Mutating a nanobody against the N-terminal domain of RimO

The target was the MTTase N-terminal domain of the ribosomal protein uS12 methylthiotransferase RimO from Anaeromyxobacter sp.

Target sequence: TRVYLHTLGCPKNRVDSEVMLGTLTGAGYRLERDPAQADVIVVNTCGFIESAKEESVDAIVELAGMKQEGRCKKLVVTGCLVQRHAEELSAELPEVDHFLGTGAYAEIARVVSDAQA

Starting nanobody, numbered sequentially along the chain: EVQLLESGGGLVQAGDSLRLSCAASGRTSSIRSMGWFRQAPGKEREFVAAILRLFGLTYYADSVKGRFTISRDNAKNTVYLQMNSLKPEDTAIYYCAAGSSLSRRKVRNPGYVDYWGQGTQVTVSS

This is the structural model for those sequences.
């Protein structure tokens, strides 16, 4: 199972992404640099300012295309955009399999594994 | 099925303003973006502006930035295009467009538009 992680925003998001990558590799997932070849895609979003919302939404929508154009079986969206806007995102983006708030990064391996069921 | 009804076009002088409206009716629950394209005689239909349902995010063609503003009234399923500082080169038929995509790239592409209005003529004389 190959995982692509897309990180947007600030230095804190880079640190959180590194934690998630470590958790995923410790659980036996392989890291992928090409989103078209990934089985699972994780988008670590930013929603701090309007331009970050635009960038995050565009990234989510573009990467969701890998469910049809690539190999993606699960799309997970996390980060501060999710923390602040989970309900609206869930209503508007049914393509996303899981939304994970900033406080739950340590659970990324479980969330990725559950969607395989 | 979705129907789009444009209004507000007309003949104006350079420097004037116009406000276009587009009301959507029918099965609108699948519409995640709305916007405007325009077509001058002998030219291809070109993107003008779009607004996404999610967060109300807006996008503009470079040629209209700062002069045109797209907005939405969610209660009426209606999108507006406020066109200020009009120039003769803005003369075109303006088409309302709607689709299910939230992609910035796709909302600018007429090939990904699911529904078109019939168009409203805007003519700007010098």

All structures and outcomes here were predicted computationally, and none was tested by experiment.

Round 1 made p.Ser100Ala in the binder's CDR3, and the predicted interaction with the target was essentially preserved. Neither serine nor alanine made steady contact, so the hydroxyl had no evident job at the interface. The starting sequence remained the working design.

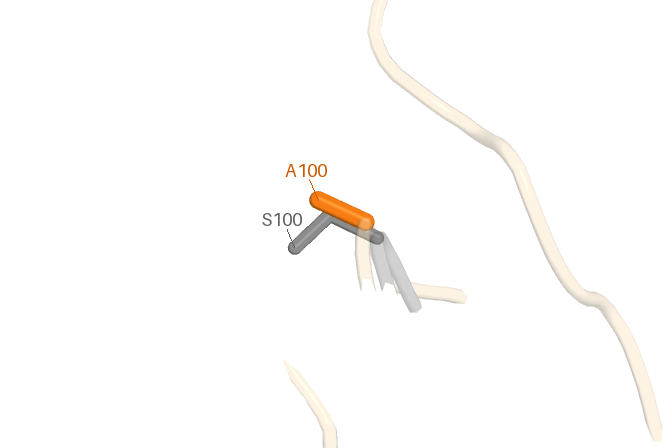
Close-up of p.Ser100Ala, with no target residue near enough to draw; in close-ups the old side chain is gray, the new one orange and target residues blue. Here and below, any dashes link polar atoms that lie close in one sampled model; only those that persist from model to model count as bonds in the text.

With p.Arg32Lys/p.Phe55His/p.Ser103Trp in round 2, the binder was predicted to hold the target far more loosely. Arg32 in CDR1 had formed a salt bridge with target Glu95 and a hydrogen bond to the backbone of target Glu92. Phe55 in CDR2 had rested against target Val57, Leu81, His85, Glu88 and Leu89, a largely hydrophobic patch, while Ser103 in CDR3 had hydrogen-bonded to target Glu62. The variant could not be placed reliably on the target. Shorter reach at 32, polarity at 55 or bulk at 103 could each have contributed, and all were discarded.

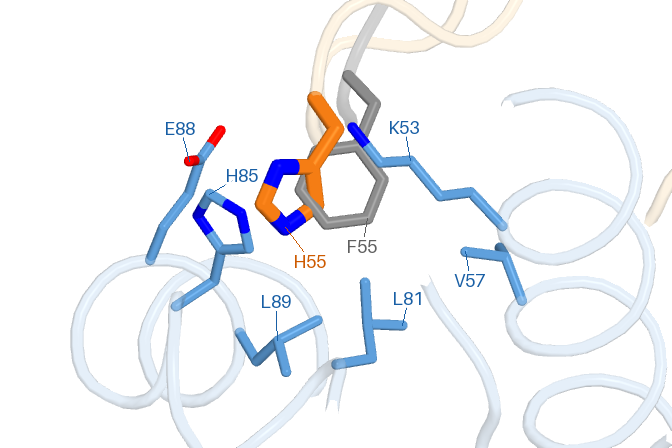
Close-up of p.Phe55His with target Lys53, Val57, Leu81, His85, Glu88 and Leu89.

In round 3, p.Arg53Tyr/p.Phe55Leu/p.Arg104Glu was expected to lower affinity. The binder's Arg53 in CDR2 had lain against target Glu92 and paired with its charge, whereas tyrosine only grazed Glu88 and Glu92. Leu55 reached target Lys53, His85 and Glu88 and bonded to the Glu88 backbone, but lost Val57, Leu81 and Leu89. In CDR3, Glu104 kept the hydrogen bond from its backbone to target Asp58 while bringing a like charge close to it. Each change offered a plausible cost, and none was kept.

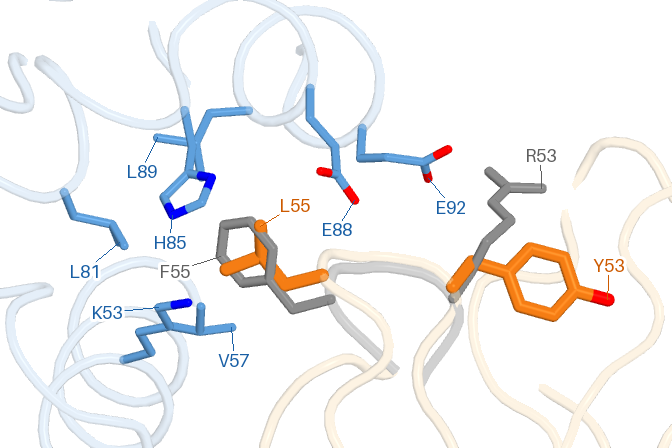
Close-up of p.Phe55Leu and p.Arg53Tyr with target Val57, Leu81, His85, Glu88, Leu89 and Glu92.

Round 4 tested p.Lys106Gln in CDR3, and the predicted consequence for complex formation was a gain. Lysine had made no steady contact, and glutamine just brushed target Val61 and Glu62. Elsewhere in the binder, Ser103 now settled against those same residues and Phe55 gained contact with target Lys53. Since glutamine touched so little, it may have helped by letting the loop sit more closely. This variant became the working design.

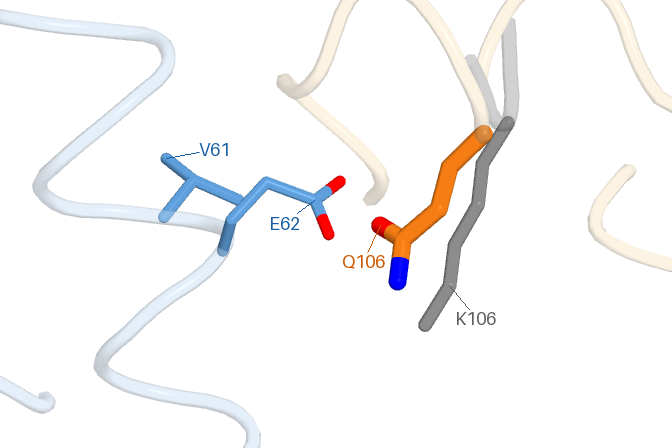
Close-up of p.Lys106Gln with target Val61 and Glu62.

Once p.Tyr59Lys/p.Val107Thr was made in round 5, the modelled interaction was undermined. Tyr59 in CDR2 had only skimmed target Glu54, while lysine formed salt bridges with Glu54 and Asp58. Position 107 in CDR3 had no steady contact before or after. However, the binder's Arg32 lost its salt bridge to target Glu95, and Ser103 lost its contact with target Val61 and its hydrogen bond to Glu62. New contacts from Arg32 to the backbone of target Ala91 and from Leu102 to target Leu93 apparently did not compensate. The pair was dropped.

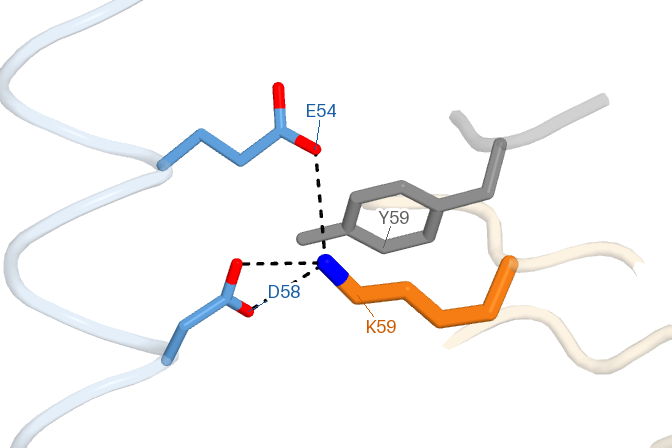
Close-up of p.Tyr59Lys with target Glu54 and Asp58.

Round 6 tried p.Tyr59Lys/p.Ser101Gly, and this binder was predicted to bind more tightly. Lys59 again paired with target Glu54 and Asp58, acidic neighbors well suited to a positive side chain. Position 101 in CDR3 made no steady contact as either residue, but the binder's Ser103 gained packing against target Asp58. The same lysine had now appeared in a loss and a gain, so its companion mattered, perhaps by shaping CDR3. Neither round isolated the lysine's own contribution. Both mutations entered the working design.

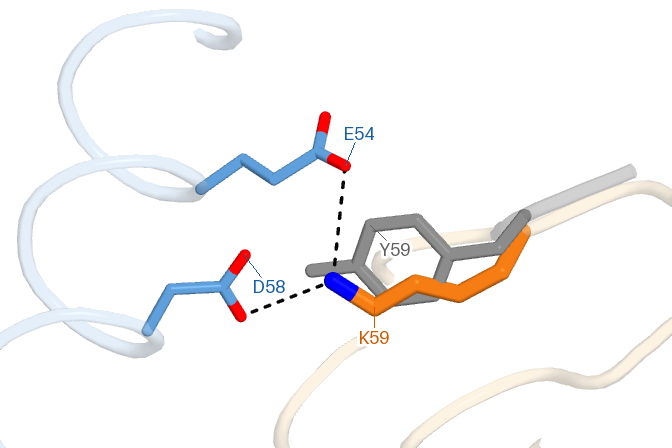
Close-up of p.Tyr59Lys beside target Glu54 and Asp58.

In round 7, p.Phe55Val was expected to lower affinity sharply. The binder's phenylalanine had spanned target Lys53, Val57, Leu81, His85, Glu88 and Leu89, and with valine no dependable binding arrangement emerged. Valine is hydrophobic but short, which suggested that this patch needed size and reach as well as nonpolar character. Phe55 stayed.

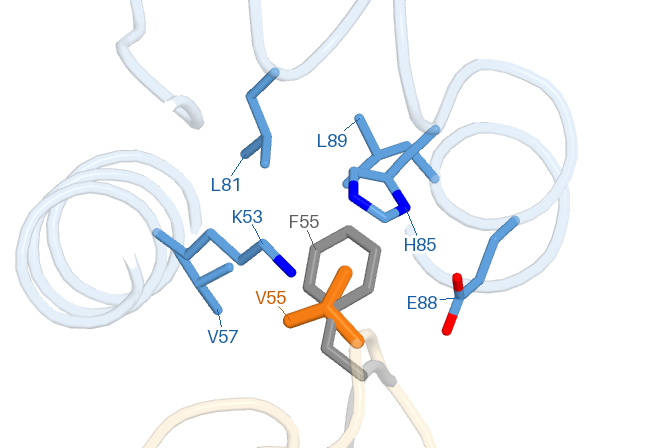
Close-up of p.Phe55Val with target Lys53, Val57, Leu81, His85, Glu88 and Leu89.

For p.Gln106Leu in round 8, the computed effect on complex formation was a large loss. The glutamine's light touch on target Val61 disappeared, and other binder contacts went with it: Leu102 left target Val61, Ser103 left Asp58, and Arg32 traded its Glu95 salt bridge for a hydrogen bond to the Ala91 backbone. Glutamine had now outperformed both lysine and leucine, possibly because a neutral polar residue best supported the loop's shape. It was retained.

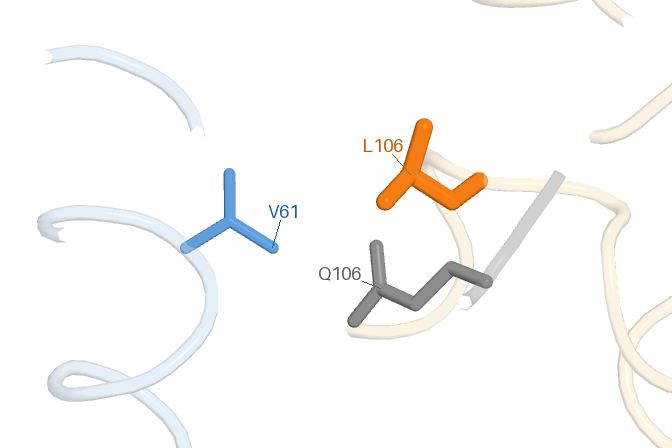
Close-up of p.Gln106Leu with target Val61.

With p.Arg32Asn in round 9, the predicted interaction was severely weakened. The binder's arginine had engaged both the backbone of target Glu92 and the charge of Glu95, where a helix gives way to a loop. Asparagine can hydrogen-bond but is short and neutral, and the variant found no convincing position on the target. Length, charge or both probably mattered, and Arg32 was kept.

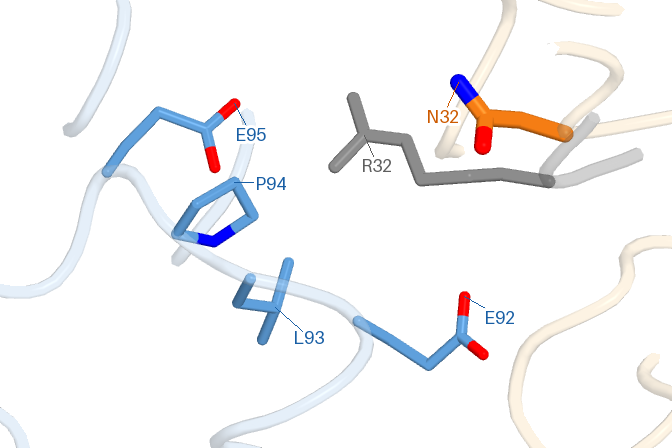
Close-up of p.Arg32Asn with target Glu92, Leu93, Pro94 and Glu95.

The round 10 binder, carrying p.Arg53Ser/p.Phe55Leu/p.Tyr112Asn, was predicted to bind more loosely. Ser53 could hydrogen-bond to target Glu92 but gave up the arginine's packing and salt bridge. Leu55 touched target His85 and Glu88 and bonded to the Glu88 backbone, again missing Val57, Leu81 and Leu89. Position 112 in CDR3 made no steady contact either way. The thinner CDR2 interface was a likely cause, though blame could not be divided, and the working design stood.

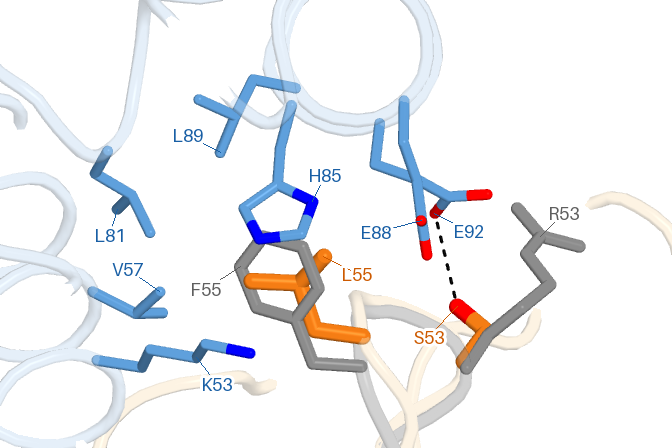
Close-up of p.Phe55Leu and p.Arg53Ser with target Val57, Leu81, His85, Glu88, Leu89 and Glu92.

In round 11, p.Leu57Ala/p.Leu102Gln was expected to reduce affinity greatly. The binder's Leu57 in CDR2 had covered target Lys53, Glu54 and Val57, and Leu102 in CDR3 had covered Val61 on the next helical turn. With one leucine shortened and the other made polar, the complex could not be modelled with confidence. Lost hydrophobic packing was a reasonable explanation, although either mutation might have dominated. Both leucines stayed.

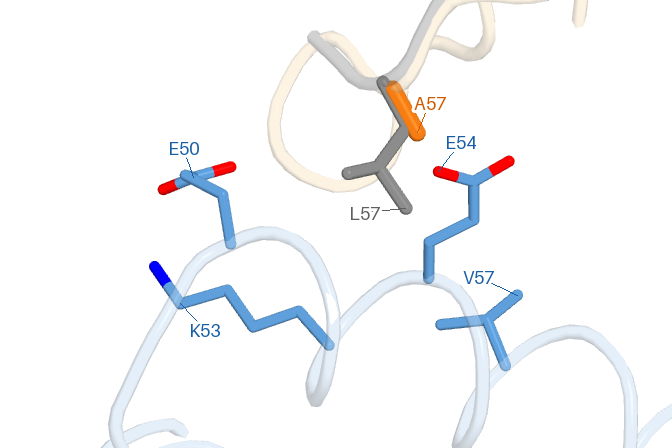
Close-up of p.Leu57Ala, overlaid on the earlier design's pose, with target Glu50, Lys53, Glu54 and Val57.

Round 12 combined p.Arg32Asn/p.Ser103Trp/p.Gln106Val, and the prediction for complex formation was a heavy loss. No reliable placement remained to replace the contacts of binder Arg32 with target Glu92 and Glu95, Ser103 with Asp58 and Val61, or Gln106 with Val61. Asn32 alone had already done this much, so the round said little about tryptophan or valine. Nothing was carried forward.

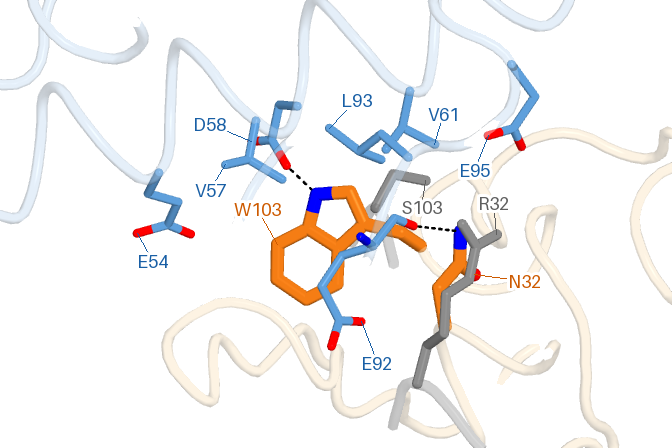
Close-up of p.Ser103Trp and p.Arg32Asn with target Asp58, Val61, Glu92 and Glu95.

Once p.Leu52Thr/p.Leu54Phe/p.Leu102Ile was made in round 13, the modelled interaction was badly undermined. The binder sat differently on the target. Its Leu54 in CDR2 had nestled among target Val57, Glu88, Leu89, Glu92 and Leu93, whereas phenylalanine lay against His85 and Glu88, with a backbone hydrogen bond to Glu92. Position 52 went from grazing target Val57 to contacting and hydrogen-bonding to Glu92. Ile102 left target Val61 and merely brushed Ala91. The original fit probably depended on side-chain shape, though no single mutation could be blamed, and the set was rejected.

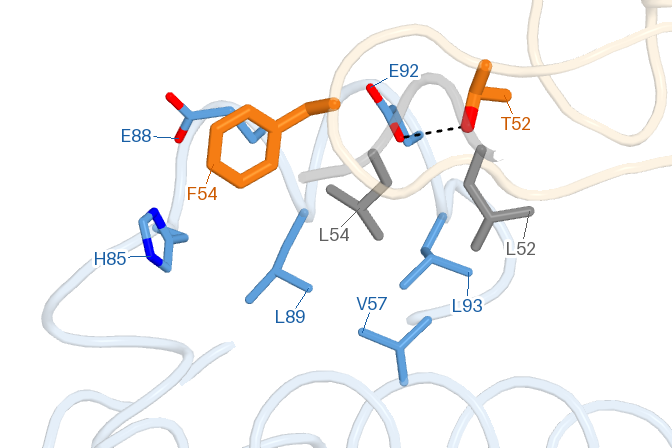
Close-up of p.Leu54Phe and p.Leu52Thr with target Val57, His85, Glu88, Leu89, Glu92 and Leu93.

With p.Arg53Ser/p.Lys59Tyr/p.Gly99Asp in round 14, the binder was predicted to bind far more loosely. Ser53 again offered target Glu92 only a hydrogen bond, and Tyr59 leaned on target Glu54 in place of the salt bridges to Glu54 and Asp58. Position 99 in CDR3 had no steady contact in either form. The binder's Phe55 gained a backbone hydrogen bond to target Glu88, but removing positive charges and adding a negative one probably suited this acidic surface poorly. The working design was unchanged.

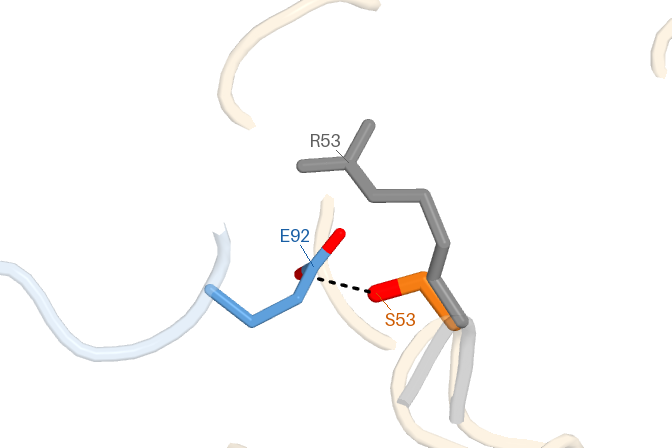
Close-up of p.Arg53Ser with target Glu92.

In round 15, p.Ser33Arg/p.Ser100Ala/p.Ser103Arg was expected to raise affinity. Serine at binder position 103 had touched target Asp58 and Val61. Arginine stretched along Val61, Glu62 and Gly65 and formed salt bridges with Glu62 and Glu69. Beside it, the backbone of binder Arg104 gained a hydrogen bond to target Glu62, and Arg105 gained a salt bridge to Glu69. Positions 33, in CDR1, and 100 made no steady contact before or after, and Ala100 had been neutral in round 1. Arg103 was thus the likeliest contributor, although it was never tested alone. All three joined the working design.

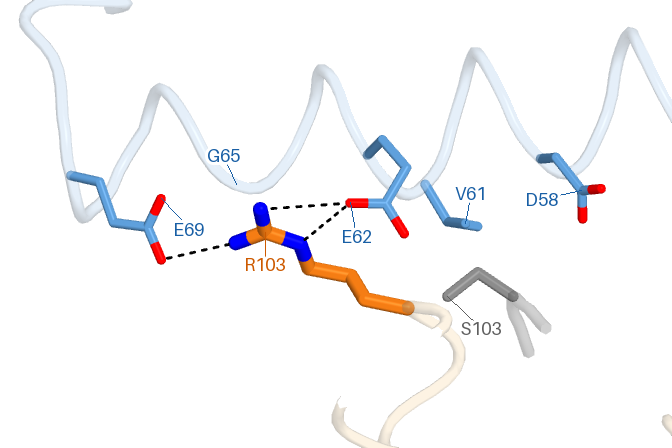
Close-up of p.Ser103Arg with target Asp58, Val61, Glu62, Gly65 and Glu69.

Round 16 made p.Phe55Lys, and the computed consequence was a large loss. The ring's packing against the patch around target Val57, Leu81 and Leu89 gave way to a complex with no trustworthy arrangement. Lysine has length, but its slim chain and charged tip were presumably a poor match for this part of an otherwise acidic face. It was not adopted.

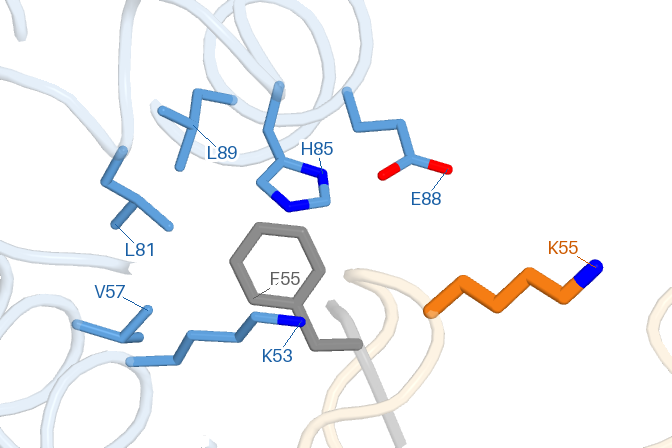
Close-up of p.Phe55Lys with target Lys53, Val57, Leu81, His85, Glu88 and Leu89.

With p.Phe55Gly in round 17, the predicted interaction was drastically weakened. Glycine left no side chain to cover the same target patch, and again the binder could not be placed confidently. Together with the valine and lysine results, this pointed to a need for a broad nonpolar surface at position 55. Phenylalanine was retained.

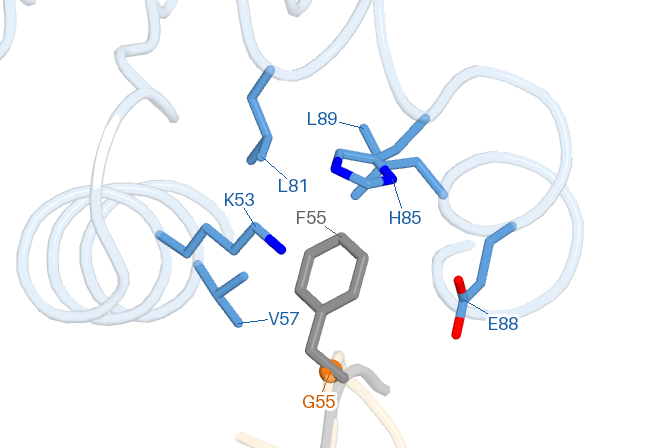
Close-up of p.Phe55Gly, overlaid on the earlier design's pose, with target Lys53, Val57, Leu81, His85, Glu88 and Leu89.

The best design overall came from round 15 and differed from the start by p.Ser33Arg/p.Tyr59Lys/p.Ser100Ala/p.Ser101Gly/p.Ser103Arg/p.Lys106Gln. It was predicted to bind far better than the starting nanobody, with a confidently modelled interface.

Final sequence: EVQLLESGGGLVQAGDSLRLSCAASGRTSSIRRMGWFRQAPGKEREFVAAILRLFGLTKYADSVKGRFTISRDNAKNTVYLQMNSLKPEDTAIYYCAAGAGLRRRQVRNPGYVDYWGQGTQVTVSS

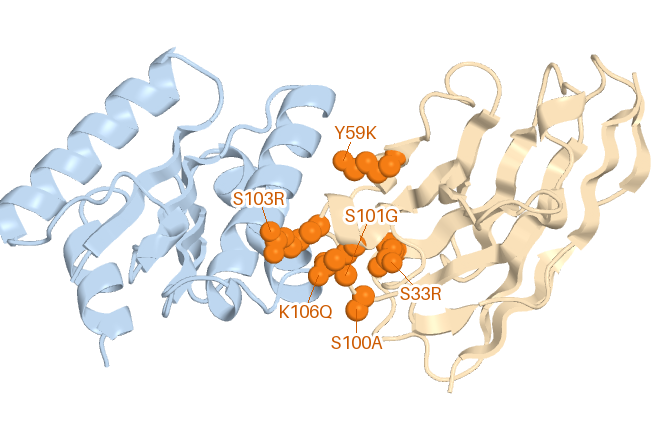
The whole final complex, with the target pale blue, the binder pale orange and side chains that differ from the start shown as orange spheres.

For this target, the predictions favored a hydrophobic center surrounded by positive charge. At the center, the binder's Phe55 and Leu54 covered the patch formed by target Val57, Leu81, Leu89 and Leu93, while binder Leu57 and Leu102 lay on target Val57 and Val61. Around them, long basic side chains met target acids: Arg32 with Glu95, Arg53 with Glu92, Lys59 with Glu54 and Asp58, Arg103 with Glu62 and Glu69, and Arg105 with Glu69. Binder position 104 contributed through its backbone, and position 106 did best as glutamine despite making little contact.

The clearest changes to avoid, each predicted to be costly on its own, were a small or charged residue at binder position 55, asparagine at 32 and leucine at 106. On weaker evidence from combined mutations, the predictions also disfavored reshaping the interface leucines, replacing Arg53 and adding acidic residues to CDR3.